# A minibinder against the ribonuclease VapC

The starting design was a 76-residue, mostly helical minibinder set against VapC, a ribonuclease from Acidobacteriota.

Target sequence: MTAADEPFALSEVVLAGFLRIVTNPKIFDPPSPMETAIAFCQRLVDWPRAVPVVPSRRHWDIFVGLCANIHGALVTDAYLAALAIEHGCELITTDSDFARFSGLRWRHPFAA

Starting binder: SREAFEELLRKASPEAAEKIERVYRMFLGPGRLVIYSEGALESDFEGLAEALEEEGLTIDEFLEMIPEMMEEEEEQ

Backbone model:
């Protein structure tokens, strides 16, 4: 198995966050023009290895189950965790807050 | 290209190289799903911004390397 054979999951929520960040002049100087940033996202969307993931029939039930013992900002993390669980995917993140979600397979990008 | 990316990592300080690699792995790391929380995404990109400024690169110049490396993987 090579890296070229593994799917690269795309979530529109993450892409929206990316667009907000790379076009933000408080973060990047110069920021990416929006048209350029969208073109980059379209290349990812069109990439043969890319697989779009969206909430499906079981996402809500998984999501509310994950929310039982969390609050506030962690709710967005639970949404993403439920997305990964529903689709049988491993979530890659530097955020150890995801360790709390039972049933989630996740890994730090440097953990090999 | 992979050559350009590897040269960037070689000339960058160890701290800058780590910040660059954290973002690079979002796109080209192993796994079926790469999803970041909104906060972790912003924090990693703020680190990338610092590293790119040190290296004299814009965000657009960095992002252009990513599709090239993806195309190189597909050609194997």
């Amino acid at each position: 198995m090579t890296a070229a054979d593994e799917p690269f999951a795309l979530s529109e929520v993450v892409l929206a966050g990316f667009l907000r960040i790379v076009t933000n002049p408080k973060i990047f100087d110069p920021p990416s023009p929006m048209e350029t940033a969208i073109a980059f996202c379209q290349r990812l969307v069109d990439w043969p290895r890319a697989v779009p993931v969206v909430p499906s029939r079981r996402h809500w039930d998984i999501f509310v189950g994950l929310c039982a013992n969390i609050h506030g900002a962690l709710v967005t993390d639970a949404y993403l965790a439920a997305l990964a669980i529903e689709h049988g995917c491993e979530l890659i993140t530097t955020d150890s807050d995801f360790a709390r979600f039972s049933g989630l397979r996740w890994r730090h990008p440097f953990a090999a | 290209s992979r050559e350009a990316f590897e040269e960037l990592l070689r000339k960058a300080s160890p701290e800058a190289a780590e910040k660059i690699e954290r973002v690079y792995r979002m796109f080209l790391g192993p796994g079926r799903l790469v999803i970041y929380s909104e906060g972790a995404l912003e924090s990693d990109f703020e680190g990338l911004a610092e590293a790119l400024e040190e290296e004299g690169l814009t965000i657009d110049e960095f992002l252009e390397m990513i599709p090239e490396m993806m195309e190189e993987e597909e050609e194997q």

The binder's short strand, V34 to Y36, lay along the target's strand at E90 to I92. Its third helix rested on the target's F18, I21 and F28, its fourth ran past F40, R43 and W47, and its second reached F110. All structures and outcomes here were computed, not measured, and may not reflect real binding. Each variant was compared with the best design so far, the template.

## The helical faces and the adjoining strand

Predicted engagement of the target by the E21→A/Y36→F/F45→Q variant fell sharply. It had no reliable pose, so the template stayed. Binder E21 had lain against target F110, Y36 against T93, and F45 among F18, I21, V22 and F28. A polar glutamine seemed ill suited to that greasy patch, though the three changes could not be separated.

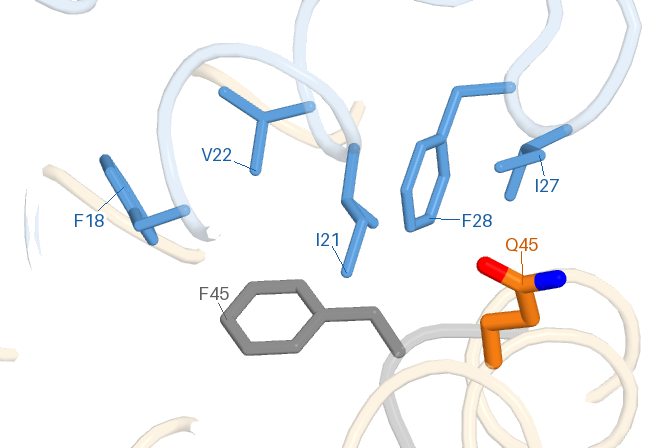
F45→Q near target F18, I21, V22 and F28, with the old side chain gray, the new one orange and target residues blue. In every panel, a dashed line is a polar contact in that particular model; some don't hold up in repeat predictions, and the text doesn't count them.

With M70→I/E73→M, modelled engagement was preserved, and neither change was kept. The shorter I70 still touched target W47 but no longer L44, while M73 gave up the glutamate's contact with target A4 and its salt bridge to R49. Those contacts appeared dispensable here.

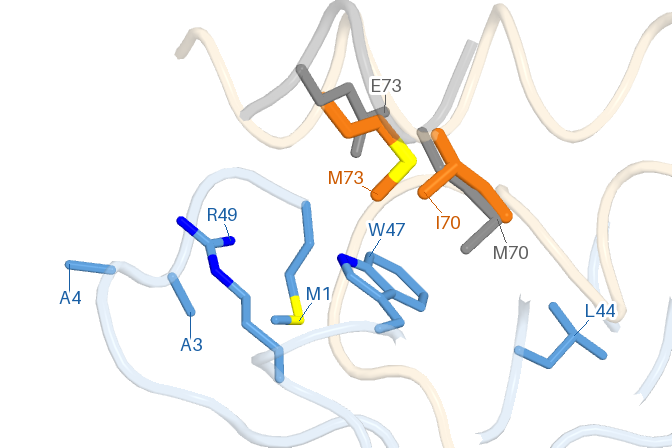
M70→I/E73→M near target A4, L44, W47 and R49.

For L28→G/F45→Y, the interface was predicted to bind about as before, leaving the template in place. Binder L28 had only grazed target W47, so glycine had little packing to lose. Y45 held on to target F18, I21 and F28, but not V22.

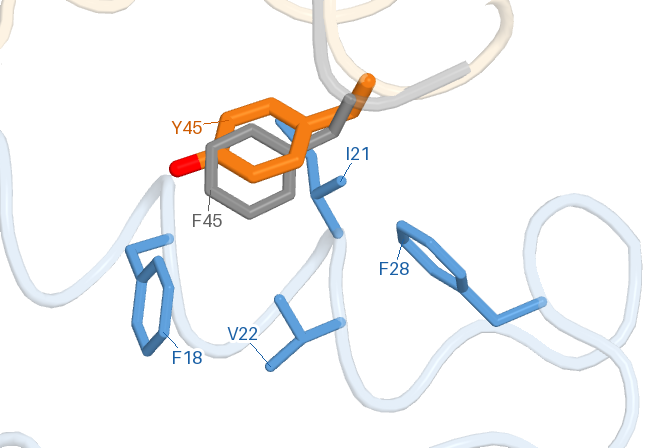
F45→Y among target F18, I21, V22 and F28.

The computed effect of S37→I/L48→F on binding was severely detrimental, and the pair was dropped. The model found no dependable pose. Binder S37 had hydrogen-bonded to target D95 and lain against F98, while L48 had just brushed F28. Losing the hydroxyl or adding bulk at either site could have been responsible.

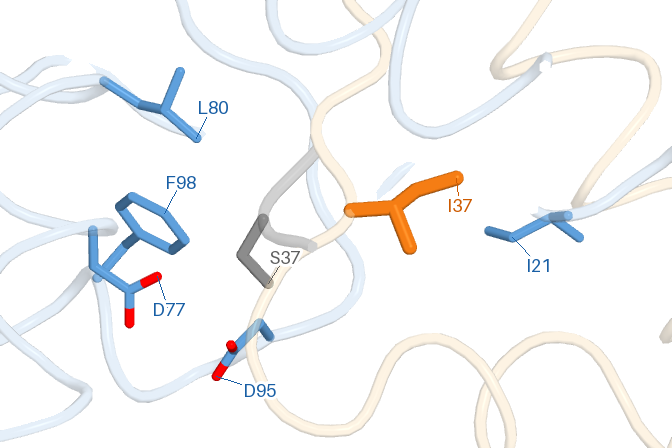
S37→I, laid onto the earlier pose, near target D77, L80, D95 and F98.

Modelled engagement by the F27→Y/E46→A/D60→P variant also waned steeply. Again no pose was convincing, and the template stood. Binder F27 had nestled against target F40 and L44, E46 had touched I27, and D60 had hydrogen-bonded to S32. The variant added a hydroxyl at a hydrophobic contact and removed a hydrogen-bond acceptor, but no single cause could be assigned.

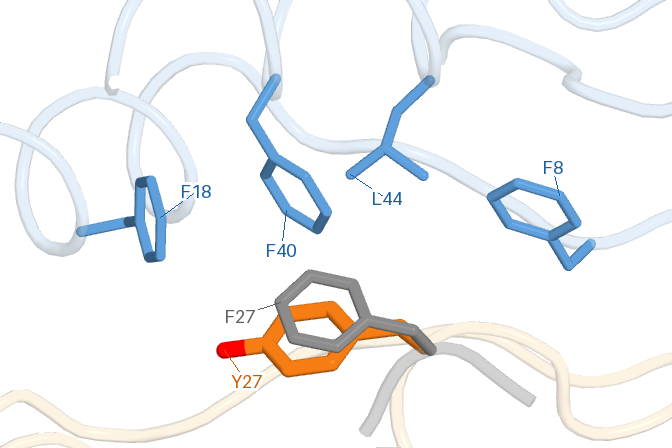
F27→Y near target F8, F18, F40 and L44.

With Y36→A/F45→Y/E73→R, expected engagement stayed about level, and nothing was carried forward. Binder A36 only skimmed target T93 and its neighbors, and Y45 again missed V22. R73 put a positive charge beside target R49, another sign that the original salt bridge mattered little.

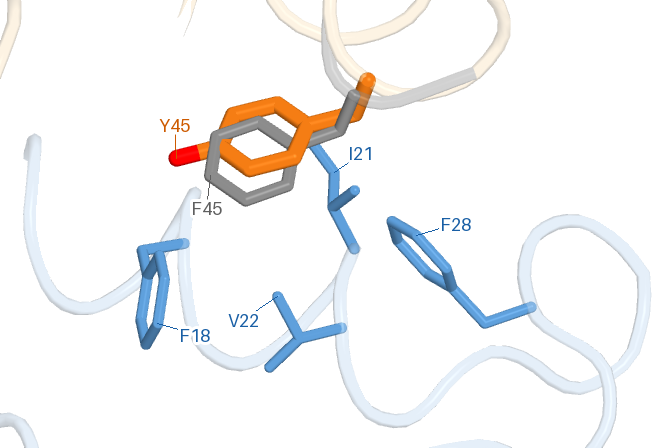
F45→Y beside target F18, I21, V22 and F28.

## The strand edge and the third helix

For V34→N/E38→M, the interface was predicted to bind far better, and this variant became the template. Binder N34 lay on target I92, as valine had. Position 38 traded a salt bridge with target R20 for packing on V13 and V14 and a backbone hydrogen bond to D77. A flexible, nonpolar side chain plausibly suited that surface, but neither change was tried alone, and contacts shifted elsewhere too, with binder L28 settling onto target W47.

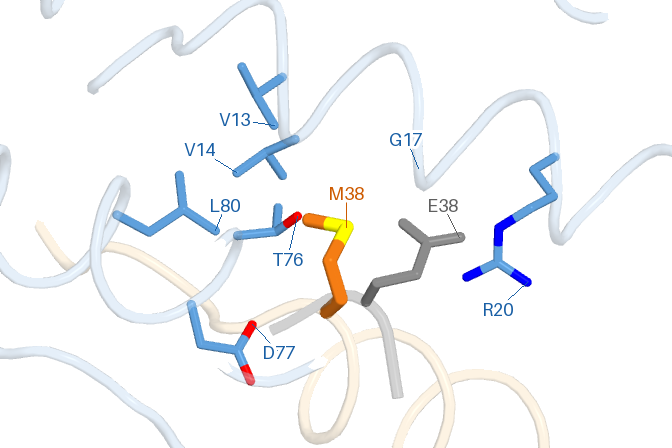
E38→M near target V13, V14, R20 and D77.

The predicted effect of N34→Q/E74→D was neutral, so the template was retained. Binder Q34 still rested on target I92. The shorter D74 kept its hydrogen bond to target W47 and exchanged packing there for a salt bridge with R49, perhaps an even trade.

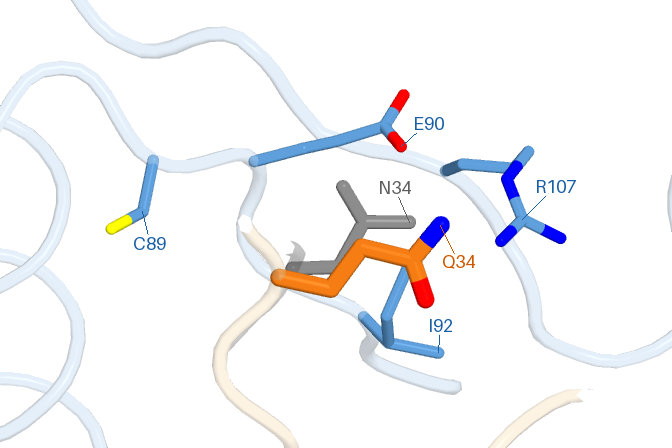
N34→Q beside target E90, I92 and R107.

Computed engagement by the F45→Y variant dropped heavily, and the binder kept its phenylalanine. Tyrosine once more lost target V22, but now the pose shifted, and binder S37 lost target D77 and a hydrogen bond to the I92 backbone. The hydroxyl may have been awkward in this nonpolar patch. Since Y45 had been tolerated alongside other changes on the starting design, its cost evidently depended on context.

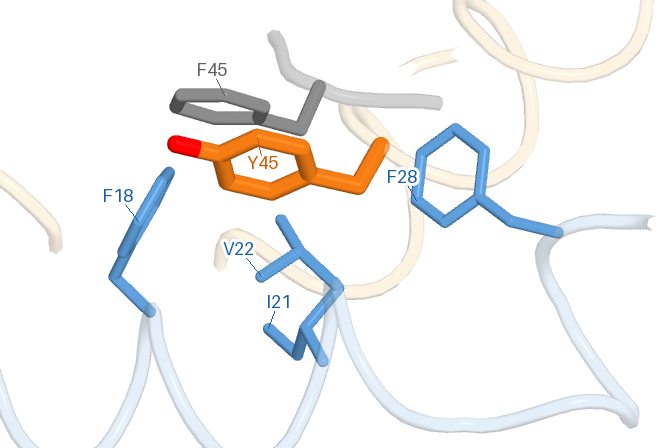
F45→Y against target F18, I21, V22 and F28.

With F27→I/Y36→W/S37→L, modelled engagement was impaired, and the changes were set aside. In a shifted pose, binder I27 made only glancing contact with target F8 and F40, and W36 left I92 without finding a steady partner. L37 touched target L80 but lacked serine's hydrogen bonds to I92 and T93, which had probably helped hold the strands in register.

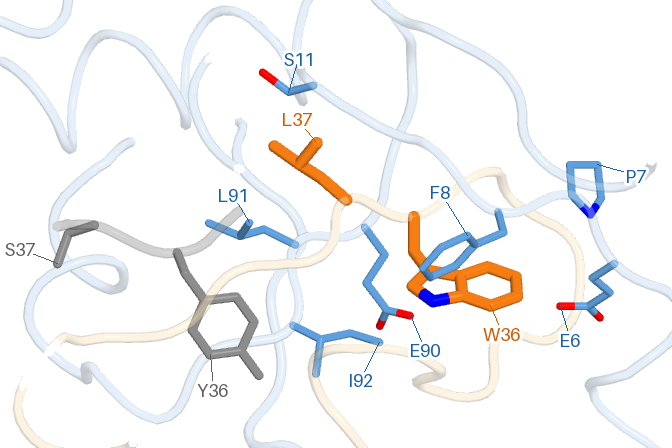
Y36→W/S37→L, with the old binder laid onto the new pose, near target F8, E90, L91 and I92.

For L33→M, the interface was predicted to bind worse, and the template stayed. Leucine had sat on target P7, whereas methionine reached A9, V53, A84 and C89 and paired its backbone with I92. Binder N34 and S37 both lost contacts with I92, suggesting that the new packing came at the price of a displaced strand.

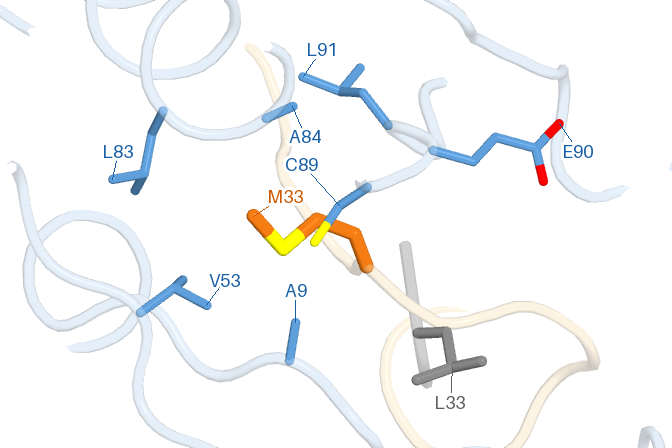
L33→M among target A9, V53, A84 and C89.

The expected effect of L41→E was strongly detrimental, and leucine was kept. Binder L41 had covered target V14, G17 and I21. Glutamate lost that packing and ended up near the target's acidic D77, so lost burial and charge repulsion probably both contributed.

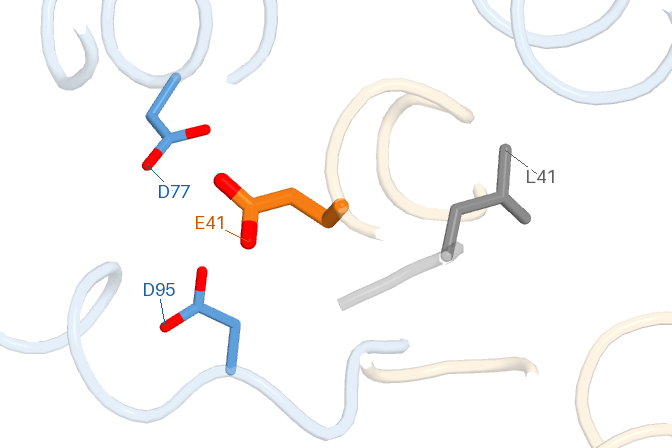
L41→E, with the old binder laid onto the new pose, near target D77 and D95.

## The fourth helix and the flanks of the site

Predicted engagement by the L33→M/I59→P/P67→A variant intensified, making it the new template. This time binder M33 stayed on target P7, added A9, V51 and C89, and paired its backbone with E90. P59 kept only target F28 of isoleucine's partners, A67 retained F40 and R43, and binder E64 gained a salt bridge to R43. Proline generally suits the start of a helix better than its middle, so the fourth helix may have sat more comfortably. M33 had been unfavorable alone, so the gain seemed to need one or both of the other changes.

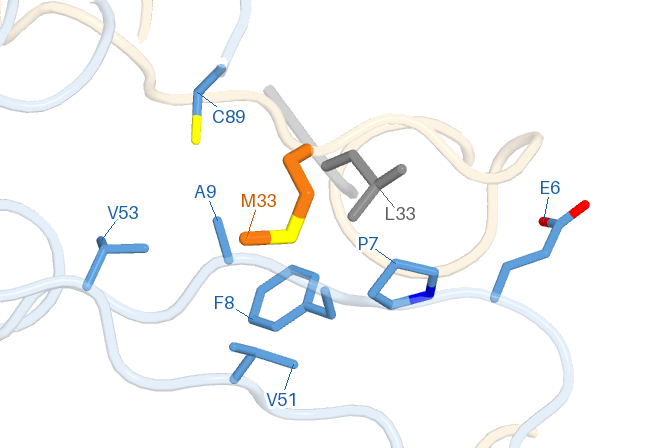
L33→M near target P7, A9, V51 and C89.

With F27→W/E74→D, computed engagement was badly impaired, and the pair was not adopted. Binder W27 left target F8, F40 and L44 for V14, while D74 loosened its hold on W47 and P48. D74 had been tolerated earlier, which made the bulky tryptophan the likelier cause, though the template had since changed.

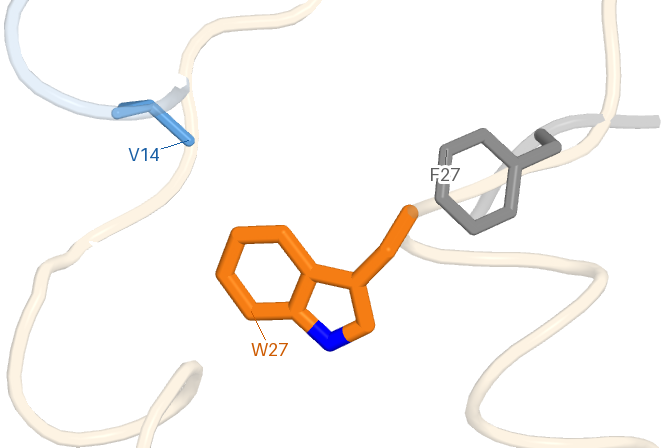
F27→W, with the old binder laid onto the new pose, near target V14.

For D44→L, the interface was predicted to bind better, and the change joined the template. The binder's aspartate had scarcely reached target P109 and F110, whereas leucine packed against both, and binder S43 also met F110. An aliphatic side chain presumably suited those nonpolar rings better than a carboxylate. The gain came even though binder M38 lost its contacts with target V14, D77 and L80.

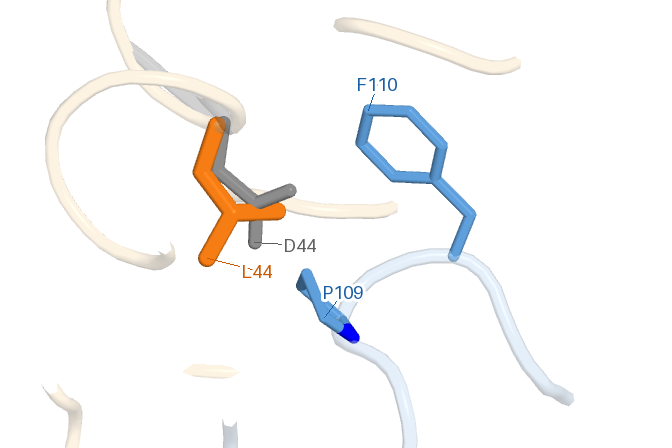
D44→L against target P109 and F110.

The modelled effect of N34→P/A67→D/E73→L was detrimental, and the template stood. Binder P34 touched target E90 and I92, but proline fits strands poorly, and nearby R32 lost its hydrogen bonds to the backbone of target A3 and E6. D67 gained a salt bridge to target R43 but left F40, and L73 gave up A4 and the bridge to R49. No change could be singled out.

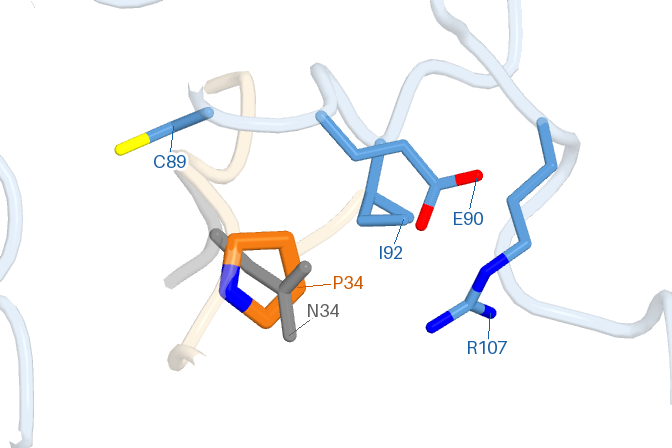
N34→P beside target C89, E90, I92 and R107.

## What the target asks of a binder

The best design carried L33→M/V34→N/E38→M/D44→L/I59→P/P67→A and was predicted to bind far better than the start, with a confidently modelled interface.

Final binder: SREAFEELLRKASPEAAEKIERVYRMFLGPGRMNIYSMGALESLFEGLAEALEEEGLTPDEFLEMIAEMMEEEEEQ

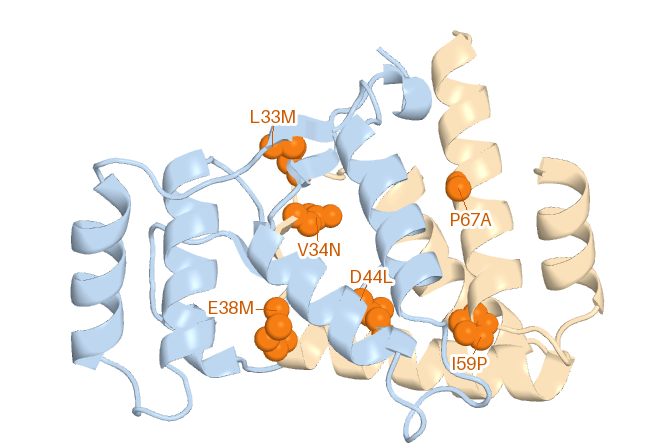
The whole final complex, with the target pale blue, the binder pale orange and side chains that differ from the start as orange spheres.

The predictions favored a paired strand flanked by hydrophobic packing. Binder M33, I35 and S37 made backbone hydrogen bonds with target E90 and I92, with I35 packed toward L80 and L83. Position 37 seemed to want a small polar side chain, while position 34 accepted either asparagine or glutamine.

On the helices, the models favored binder F27 against target F8, F40 and L44, binder L41 over V14, G17 and I21, and binder F45 among F18, I21, V22 and F28. Leucine at binder position 44 suited target P109 and F110. M33, M38, P59 and A67 were favored only within combinations, and M38 had no steady contact in the final model.

The predictions argued against an acid at binder position 41, a polar group at 45 and, less certainly, replacing F27 or S37. A salt bridge from position 73 to target R49 appeared optional, and extra local packing did not seem to pay when it unsettled the strand pairing.